# Editing a minibinder against GrpE

The target is the protein GrpE from Myxococcia, or possibly one domain of it.

Target sequence: MAVNDSQNPELGAGPAPAGGQAAEAPSAGEGQGFELLRRELEQVRGELHDSSVKLEELARAYASLINDQSDFRVRLEREKERVLETERGTIAQPLLEVSDELDRALAAAVSDEGPLAQGVRLIHEGLRKRLSRLGIERLSVVGKPFDPNLAEAVDLVPVDVQGLDGTVVEEALPGYRLGGRVLRAAKVRVARFAPAASPRAEPAEPSHR

Starting binder: SSREERLERARERLRRALEENGEDDEDLVDELFAVIATTPRPEIERRFRRVFRRFGVPPPENLEEAIDEILA

The two are predicted to dock like this:
Amino acid sequence: MAVNDSQNPELGAGPAPAGGQAAEAPSAGEGQGFELLRRELEQVRGELHDSSVKLEELARAYASLINDQSDFRVRLEREKERVLETERGTIAQPLLEVSDELDRALAAAVSDEGPLAQGVRLIHEGLRKRLSRLGIERLSVVGKPFDPNLAEAVDLVPVDVQGLDGTVVEEALPGYRLGGRVLRAAKVRVARFAPAASPRAEPAEPSHR
Amino acid sequence: SSREERLERARERLRRALEENGEDDEDLVDELFAVIATTPRPEIERRFRRVFRRFGVPPPENLEEAIDEILA
């Protein structure tokens, strides 16, 4: 809002006073006084304009800062989510170890149908379901080409078929992921082609069933 | 035929047998095939049962006969 210096102009007032005088030539002192006031008015208007321009520039800078703060908050929220995901994975590690212990116990009891073995199977199934609800999934690596991002080779298994070379043939320890992150690489045995040293005798073809 | 050809036929037979029992999980096929390729015949049934249990899939009633048909 511009500040108005409102002196009533004569055009907006009632009739001019009686006794109109021929305009006297302004004295040098009156002309100088009027010019000083005009110059001061122009200087104040210039200062107001400069201040208004600075205010607009500051307002733009402030808006840019607000936008930068919003962008920083989005980035901070993403980083918080990443940290929470990492901590969830860290807390899950003991649960993976418990799952491994249950796997070992069940491997020793594969054909046992007694109530203790059935109870351990139920516990293991419950743990697997809880892990799945947390987003923790077992890596599927057996029968696939060895991938060092998902697995660590702990043994080489000789095979006599070249097409199997470099494939995962057994899982010694399961691996797990949480979302897109590998929590624990699988430990696997990988096939290595090793040509047979003995000559290929013509074996009797197996009896067909 | 070569051992590779026999293994490929066994893989196809394995897949078909599982499909006939309503199982189309390729990871299950991969694991059972890895057992076939690397395990002596007397141990295959035991290892198949372990894989089936892990996947939550009941084994067929005559598992030994099914294995023999796959390997024929």
């Amino acid at each position: 809002m511009a500040v108005n210096d409102s002196q009533n102009p004569e055009l907006g007032a009632g009739p001019a006073p009686a006794g109109g005088q021929a305009a006297e030539a302004p004295s040098a002192g009156e002309g100088q006084g009027f010019e000083l006031l005009r110059r001061e008015l122009e200087q104040v208007r210039g200062e107001l304009h400069d201040s208004s321009v600075k205010l607009e520039e500051l307002a733009r800078a402030y808006a840019s800062l607000i936008n930068d703060q919003s962008d920083f908050r989005v980035r901070l929220e993403r980083e918080k989510e990443r940290v929470l995901e990492t901590e969830r994975g860290t807390i899950a590690q003991p649960l993976l170890e418990v799952s491994d212990e249950l796997d070992r116990a069940l491997a020793a009891a594969v054909s046992d149908e007694g109530p203790l073995a059935q109870g351990v199977r139920l516990i293991h199934e419950g743990l697997r379901k809880r892990l799945s609800r947390l987003g923790i999934e077992r890596l599927s690596v057996v029968g696939k080409p060895f991938d060092p991002n998902l697995a660590e080779a702990v043994d080489l298994v000789p095979v006599d078929v070249q097409g199997l070379d470099g494939t995962v043939v057994e899982e010694a320890l399961p691996g797990y992921r949480l979302g897109g992150r590998v929590l624990r690489a699988a430990k696997v045995r990988v096939a290595r082609f090793a040509p047979a040293a003995s000559p290929r005798a013509e074996p009797a073809e197996p009896s067909h069933r | 035929s070569s051992r590779e050809e026999r293994l490929e036929r066994a893989r196809e037979r394995l897949r078909r047998a599982l499909e006939e029992n309503g199982e189309d999980d390729e990871d299950l096929v991969d694991e059972l095939f890895a057992v076939i390729a690397t395990t002596p015949r007397p141990e295959i049934e035991r290892r198949f049962r372990r894989v089936f249990r892990r996947f939550g899939v009941p084994p067929p009633e005559n598992l030994e006969e099914a294995i023999d048909e796959i390997l024929a």

Every structure and binding outcome here is a model's prediction, not a measurement.

## 1. R54Q

After R54Q, how well does the binder bind? Probably less well than the starting design. Arg54, in the binder's third helix, rests against the target's Arg138 even though both are positive. Glutamine removes that repulsion, yet the model can no longer place the binder reliably. Arginines can stack their flat ends together, so the contact may be worth more than the repulsion costs.

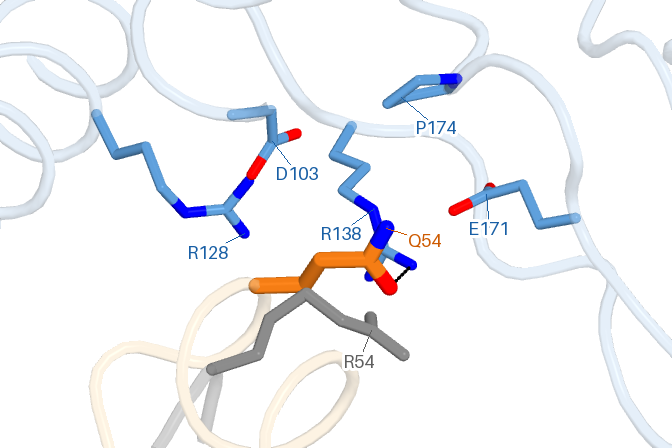
R54Q near the target's Arg138 and Glu171, with the old side chain gray, the new one orange and target residues blue. Only one of the repeated predictions is pictured each time, with dashes for its possible hydrogen bonds; a bond that most other predictions lack is treated as absent in the text.

## 2. R54Q and D68Y

Would swapping in R54Q and D68Y together be an upgrade? No, the prediction is a downgrade. The binder's Asp68, in the fourth helix, has no lasting contact with the target. Tyrosine there fails to make up for losing Arg54, and the binding position is again uncertain.

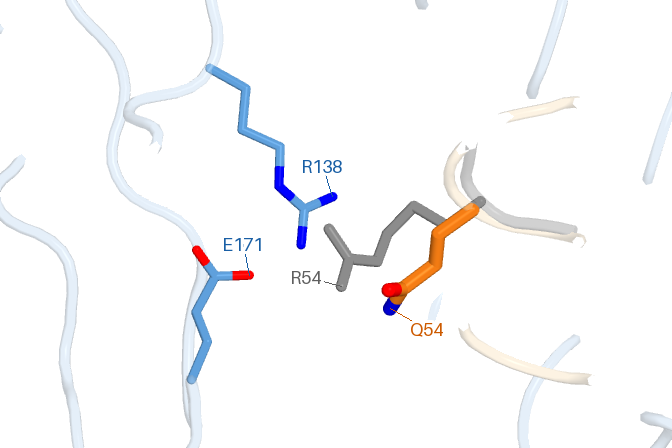
R54Q laid onto the earlier design's pose, near the target's Arg138 and Glu171.

## 3. A66Y

Does A66Y improve on the starting design? No, predicted binding is on a par. Neither alanine nor the much larger tyrosine engages the target from this spot in the fourth helix, so the starting design stays.

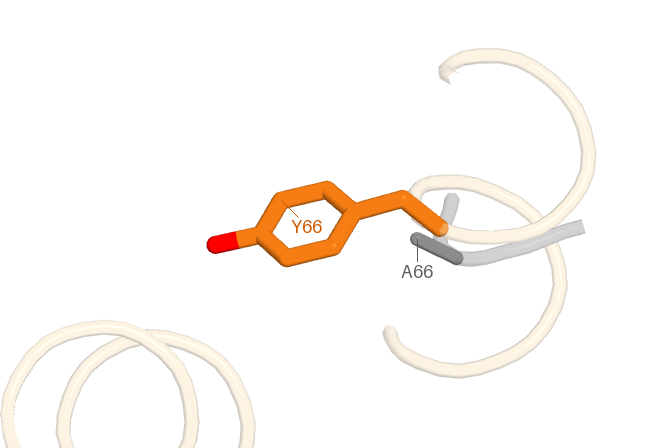
A66Y, with no target residue close enough to be drawn.

## 4. D30L and E31K

How would binding shift with D30L and E31K? It would likely weaken. In the binder's second helix, Asp30 grazes the target's loop from Val142 to Lys144, and Glu31 lies against Val142. The edits add greasy bulk and reverse a charge, leaving no convincing binding position. Either could be responsible.

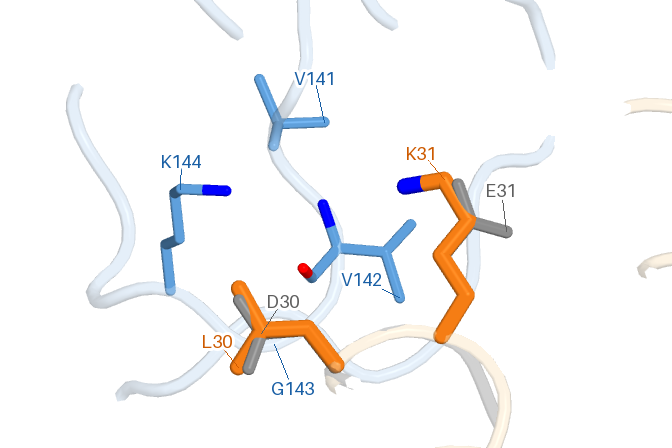
D30L and E31K laid onto the earlier design's pose, beside the target's Val142, Gly143 and Lys144.

## 5. D30A and R50I

Are D30A and R50I harmful to binding? No, they are predicted to help. The binder's Arg50, in the third helix, only brushes the target's Ala107, whereas Ile50 settles against both Ala107 and Val110. A branched hydrocarbon suits these nonpolar neighbors. The small Ala30 keeps a light touch on the target's Val142 and Gly143.

There are apparent costs: the binder's Arg3 leaves the target's Val161, Asp27 loses its salt bridge to Lys144, and Glu31 comes near the like-charged Glu171. The new nonpolar contact plausibly outweighs them, though neither edit is tested alone. Both carry forward into the best design so far.

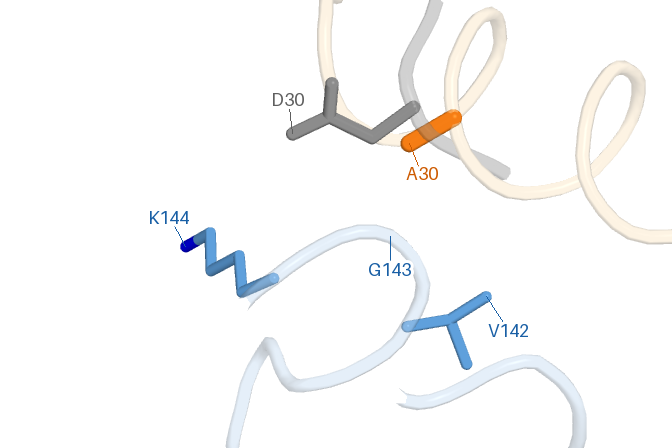
D30A beside the target's Val142, Gly143 and Lys144.

## 6. R3I and D27E

Imagine the best design so far with R3I and D27E. How would its affinity compare? It is predicted to be much lower. The binder's Arg3, in the first helix, forms a salt bridge with the target's Asp160, and Asp27, in the second, hydrogen-bonds to Ser140. Isoleucine cannot pair with an acid, and glutamate's extra length may misplace the hydrogen bond. The model finds no dependable fit.

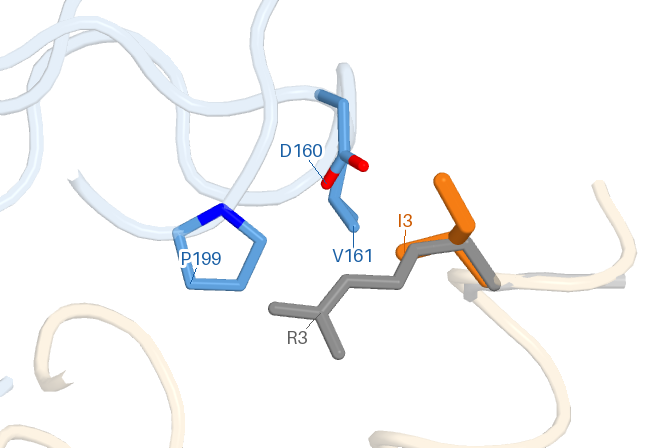
R3I laid onto the earlier design's pose, near the target's Asp160 and Val161.

## 7. R53Q

How well does the binder bind after R53Q? Probably better than before. Arg53, in the third helix, hydrogen-bonds to the backbone of the target's Val110 and forms a salt bridge with Glu113, but also presses against the positive Arg121. With glutamine, the binder shifts position. Gln53 hydrogen-bonds to Arg121 and the backbone of Leu106, while nestling against Leu106 and Val110.

Glutamine can both donate and accept hydrogen bonds, and turning a repelling neighbor into a partner seems to repay the lost salt bridge. The edit is kept.

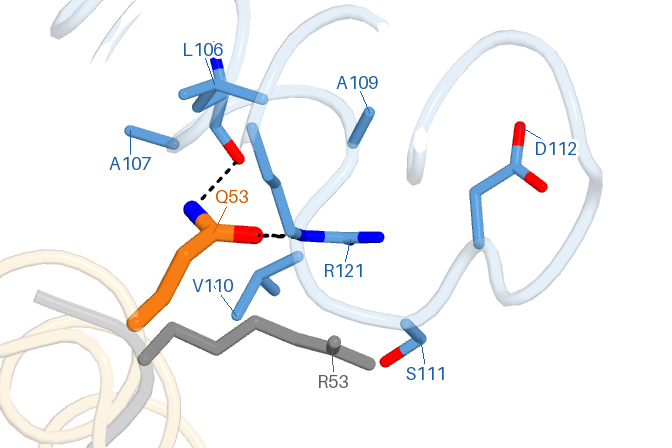
R53Q among the target's Leu106, Val110 and Arg121.

## 8. R3P and R54E

Suppose R3P and R54E go in. Is that an upgrade? No, it is a large predicted downgrade, with no reliable placement. The binder's Arg3 now pairs with the target's Asp160 and Glu202 and touches Val161, while Arg54 lies against Arg138 and pairs with Glu171. Proline gives up the first arginine's salt bridges. Glutamate might attract Arg138, but it would also repel Glu171.

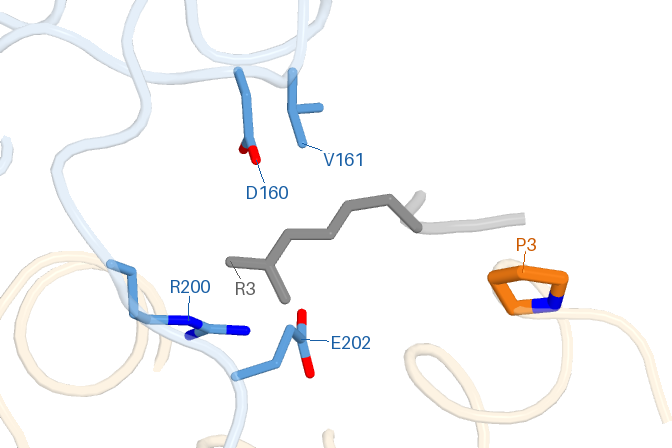
R3P laid onto the earlier design's pose, near the target's Asp160, Val161 and Glu202.

## 9. E4Q and E31R

Do E4Q and E31R improve on the best design so far? No, predicted binding declines sharply. The binder's Glu4 leans on the target's Val161, and Glu31 on Val142. Arginine at 31 looks attractive with the target's Glu171 nearby, but the model loses confidence in the complex. The target's Arg138 is close too, which may make a positive charge unwelcome, although E4Q could share the blame.

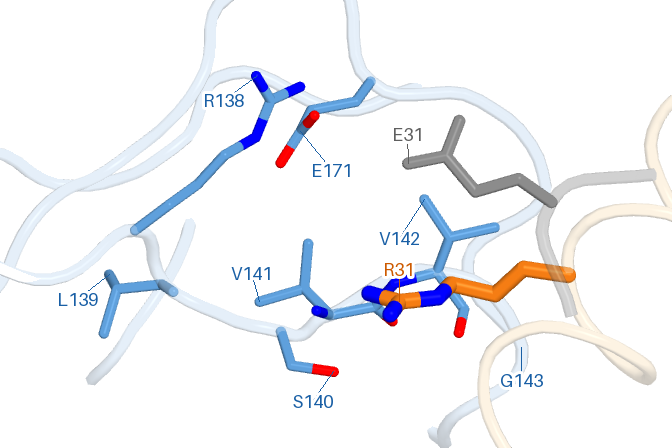
E31R laid onto the earlier design's pose, near the target's Arg138, Val142 and Glu171.

## 10. D27H and I36A

What would D27H and I36A do to binding? They would likely weaken it. The binder's His27 preserves the hydrogen bond to the target's Ser140 and adds close contact with it, while position 36 stays off the interface. These contacts don't explain the decline. Losing the negative charge near the target's Lys144 may matter, or trimming Ile36 may loosen the binder's own fold.

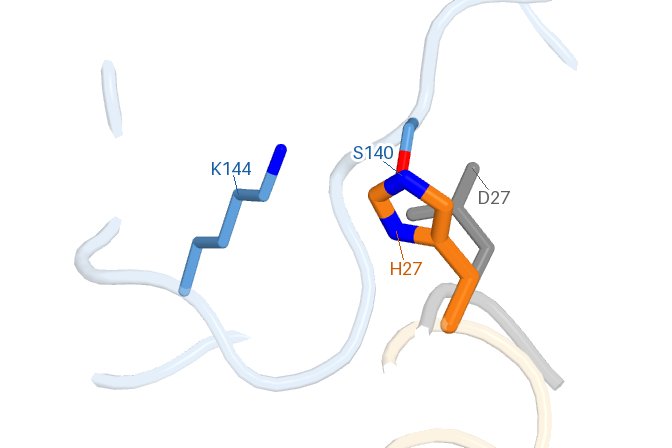
D27H beside the target's Ser140 and Lys144.

## 11. P40A and F55M

Are P40A and F55M harmful to binding? Yes, severely so in the prediction, which no longer settles on a binding position. Neither the binder's Pro40, in a loop, nor Phe55, in the third helix, holds onto the target, so lost contacts offer no explanation. A rigid proline and a bulky aromatic ring may instead help keep the helices arranged.

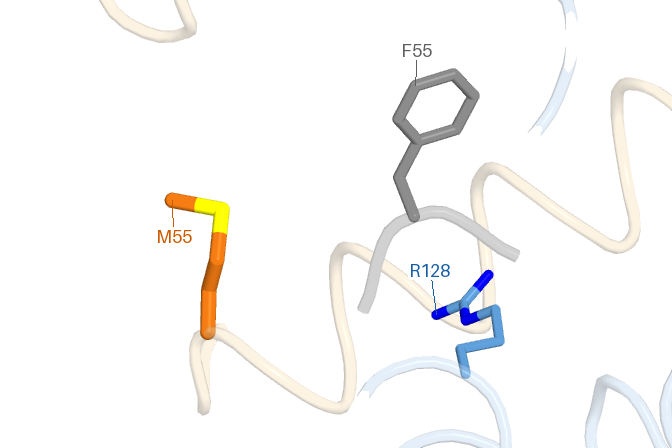
F55M laid onto the earlier design's pose, near the target's Arg128.

## 12. I44Q

How would a version differing only by I44Q compare in affinity? It is predicted to be roughly unchanged. This third-helix position makes no steady contact with the target as either a greasy or a polar residue. The edit is not kept.

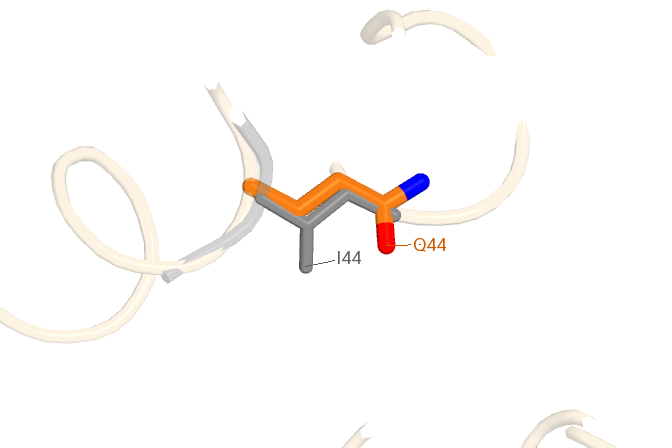
I44Q, with no target residue near enough to be drawn.

## 13. A34Y and R47N

After A34Y and R47N, how well does the binder bind? Probably far less well, and its placement becomes uncertain. The binder's Ala34 sits against the target's Val169, where a tyrosine ring may not fit. Arg47, in the third helix, forms a salt bridge with the target's Glu170 that the short, neutral asparagine cannot replace. The two effects can't be separated here.

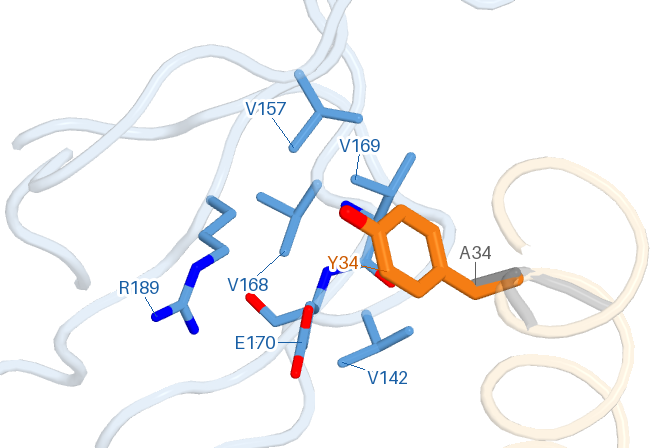
A34Y laid onto the earlier design's pose, near the target's Val142, Val169 and Glu170.

## 14. E31Y and R49E

Would E31Y and R49E be an upgrade? No, the model predicts a steep downgrade and finds no trustworthy fit. Tyrosine puts a large ring where the binder's Glu31 meets the target's Val142. R49E reverses the charge of a residue that only skims the target's Val110. Every design that replaces Glu31 has fared worse, though always with a second edit aboard.

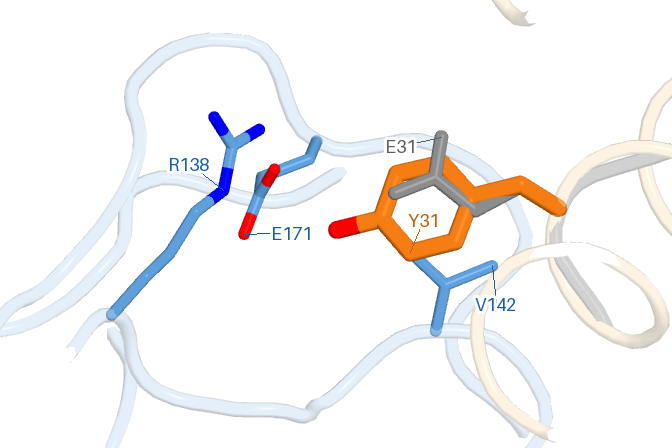
E31Y laid onto the earlier design's pose, near the target's Arg138, Val142 and Glu171.

## 15. L7K

Does L7K improve on the best design so far? No, predicted binding falls a long way. The binder's Leu7, in the first helix, lightly touches the target's Val161 and Leu164. Lysine makes firmer contact with Val161, so the contacts alone don't explain the drop. A likely cost is placing a charge in greasy surroundings, where it is poorly hydrated.

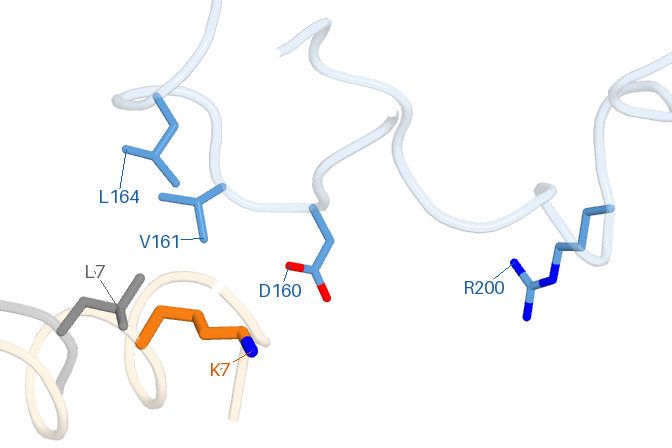
L7K near the target's Val161 and Leu164.

## 16. E23V and T38V

How would binding shift with E23V and T38V? It would probably strengthen. Position 23, in a binder loop, stays clear of the target before and after. At the end of the second helix, Val38 meets the target's Val157 and Val169, just as Thr38 does. Valine has nearly threonine's shape, with a methyl replacing the hydroxyl, which should suit this nonpolar strand surface. That is the likelier source of the gain, but it isn't isolated. Both edits carry forward.

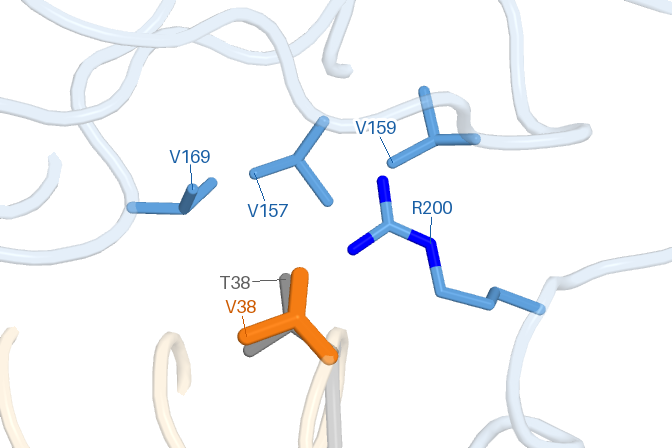
T38V near the target's Val157, Val159 and Val169.

## 17. A34V and V38F

Are A34V and V38F harmful to binding? No, they are predicted to be an advantage. The binder's Phe38 keeps the target's Val157 and Val169 and also reaches Val159, Leu164 and Ala191, spreading its ring across a hydrophobic patch. Val34 lies against the target's Gly143, whereas Ala34 touches Val169.

The binder's Ala30 also closes on Gly143, and Phe33 meets the target's Leu164, while Arg47 loses its salt bridge to Glu170. Burying more nonpolar surface appears to outweigh that loss. The edits share the credit and are both kept.

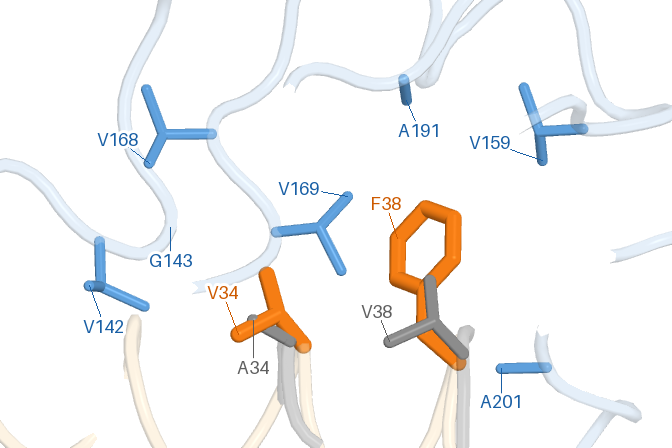
V38F and A34V among the target's Gly143, Val159, Val169 and Ala191.

## 18. D27Q and R47E

Imagine adding D27Q and R47E. How would affinity compare? It is predicted to be lower. The binder's Asp27 hydrogen-bonds to the target's Ser140 and once again pairs with Lys144. Neutral Gln27 trades these for a hydrogen bond to the backbone of Val142. Arg47 only grazes the target's Glu170, and Glu47, sharing that residue's charge, loses touch altogether.

The binder's Arg46 gains a hydrogen bond to the backbone of the target's Ala107, but Ala30 comes away from Gly143. The exchange seems a poor one, and the edits are dropped.

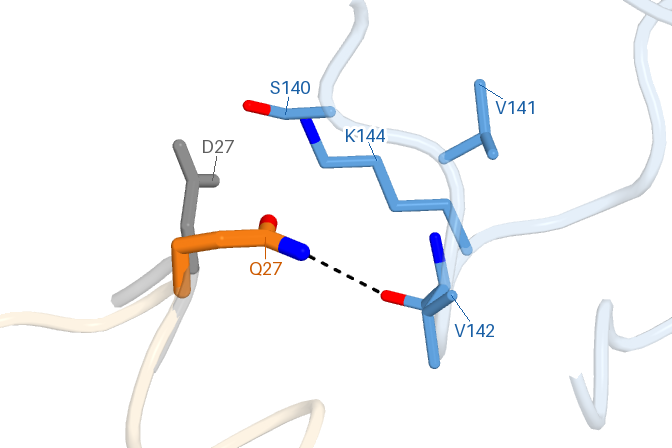
D27Q near the target's Ser140, Val142 and Lys144.

## What GrpE wants from a binder

The best design overall is design 17, which differs from the start by E23V, D30A, A34V, T38F, R50I and R53Q. It is predicted to bind far better, with a confidently modelled interface.

Final binder: SSREERLERARERLRRALEENGVDDEDLVAELFVVIAFTPRPEIERRFRIVFQRFGVPPPENLEEAIDEILA

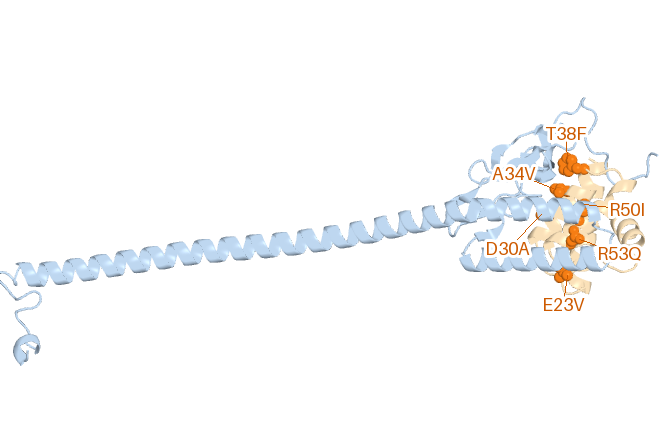
The final complex, with the target pale blue, the binder pale orange and side chains that differ from the start shown as orange spheres.

The predictions favor nonpolar side chains sized to the surface they meet. The binder's Phe38 covers the target's patch of Val157, Val159, Leu164, Val169 and Ala191, with Phe33 alongside on Leu164. The smaller Ala30 and Val34 fit against the target's Gly143, and Ile50 suits Ala107 and Val110. These gains come from paired edits, so individual contributions remain uncertain.

Among polar residues, the clearest preference is neutral glutamine at binder position 53, hydrogen-bonding to the target's Arg121 and the backbone of Leu106. The predictions also favor keeping Arg54 against the target's Arg138, despite their matching charges. More tentatively, they favor Arg3 opposite the target's Asp160, Asp27 beside Ser140 and Lys144, Glu4 against Val161 and Glu31 against Val142.

They argue against lysine at binder position 7 and, less directly, against tyrosine at 34 or replacing Pro40 and Phe55 together. The edits tried at positions 44 and 66, away from the interface, bring no predicted gain.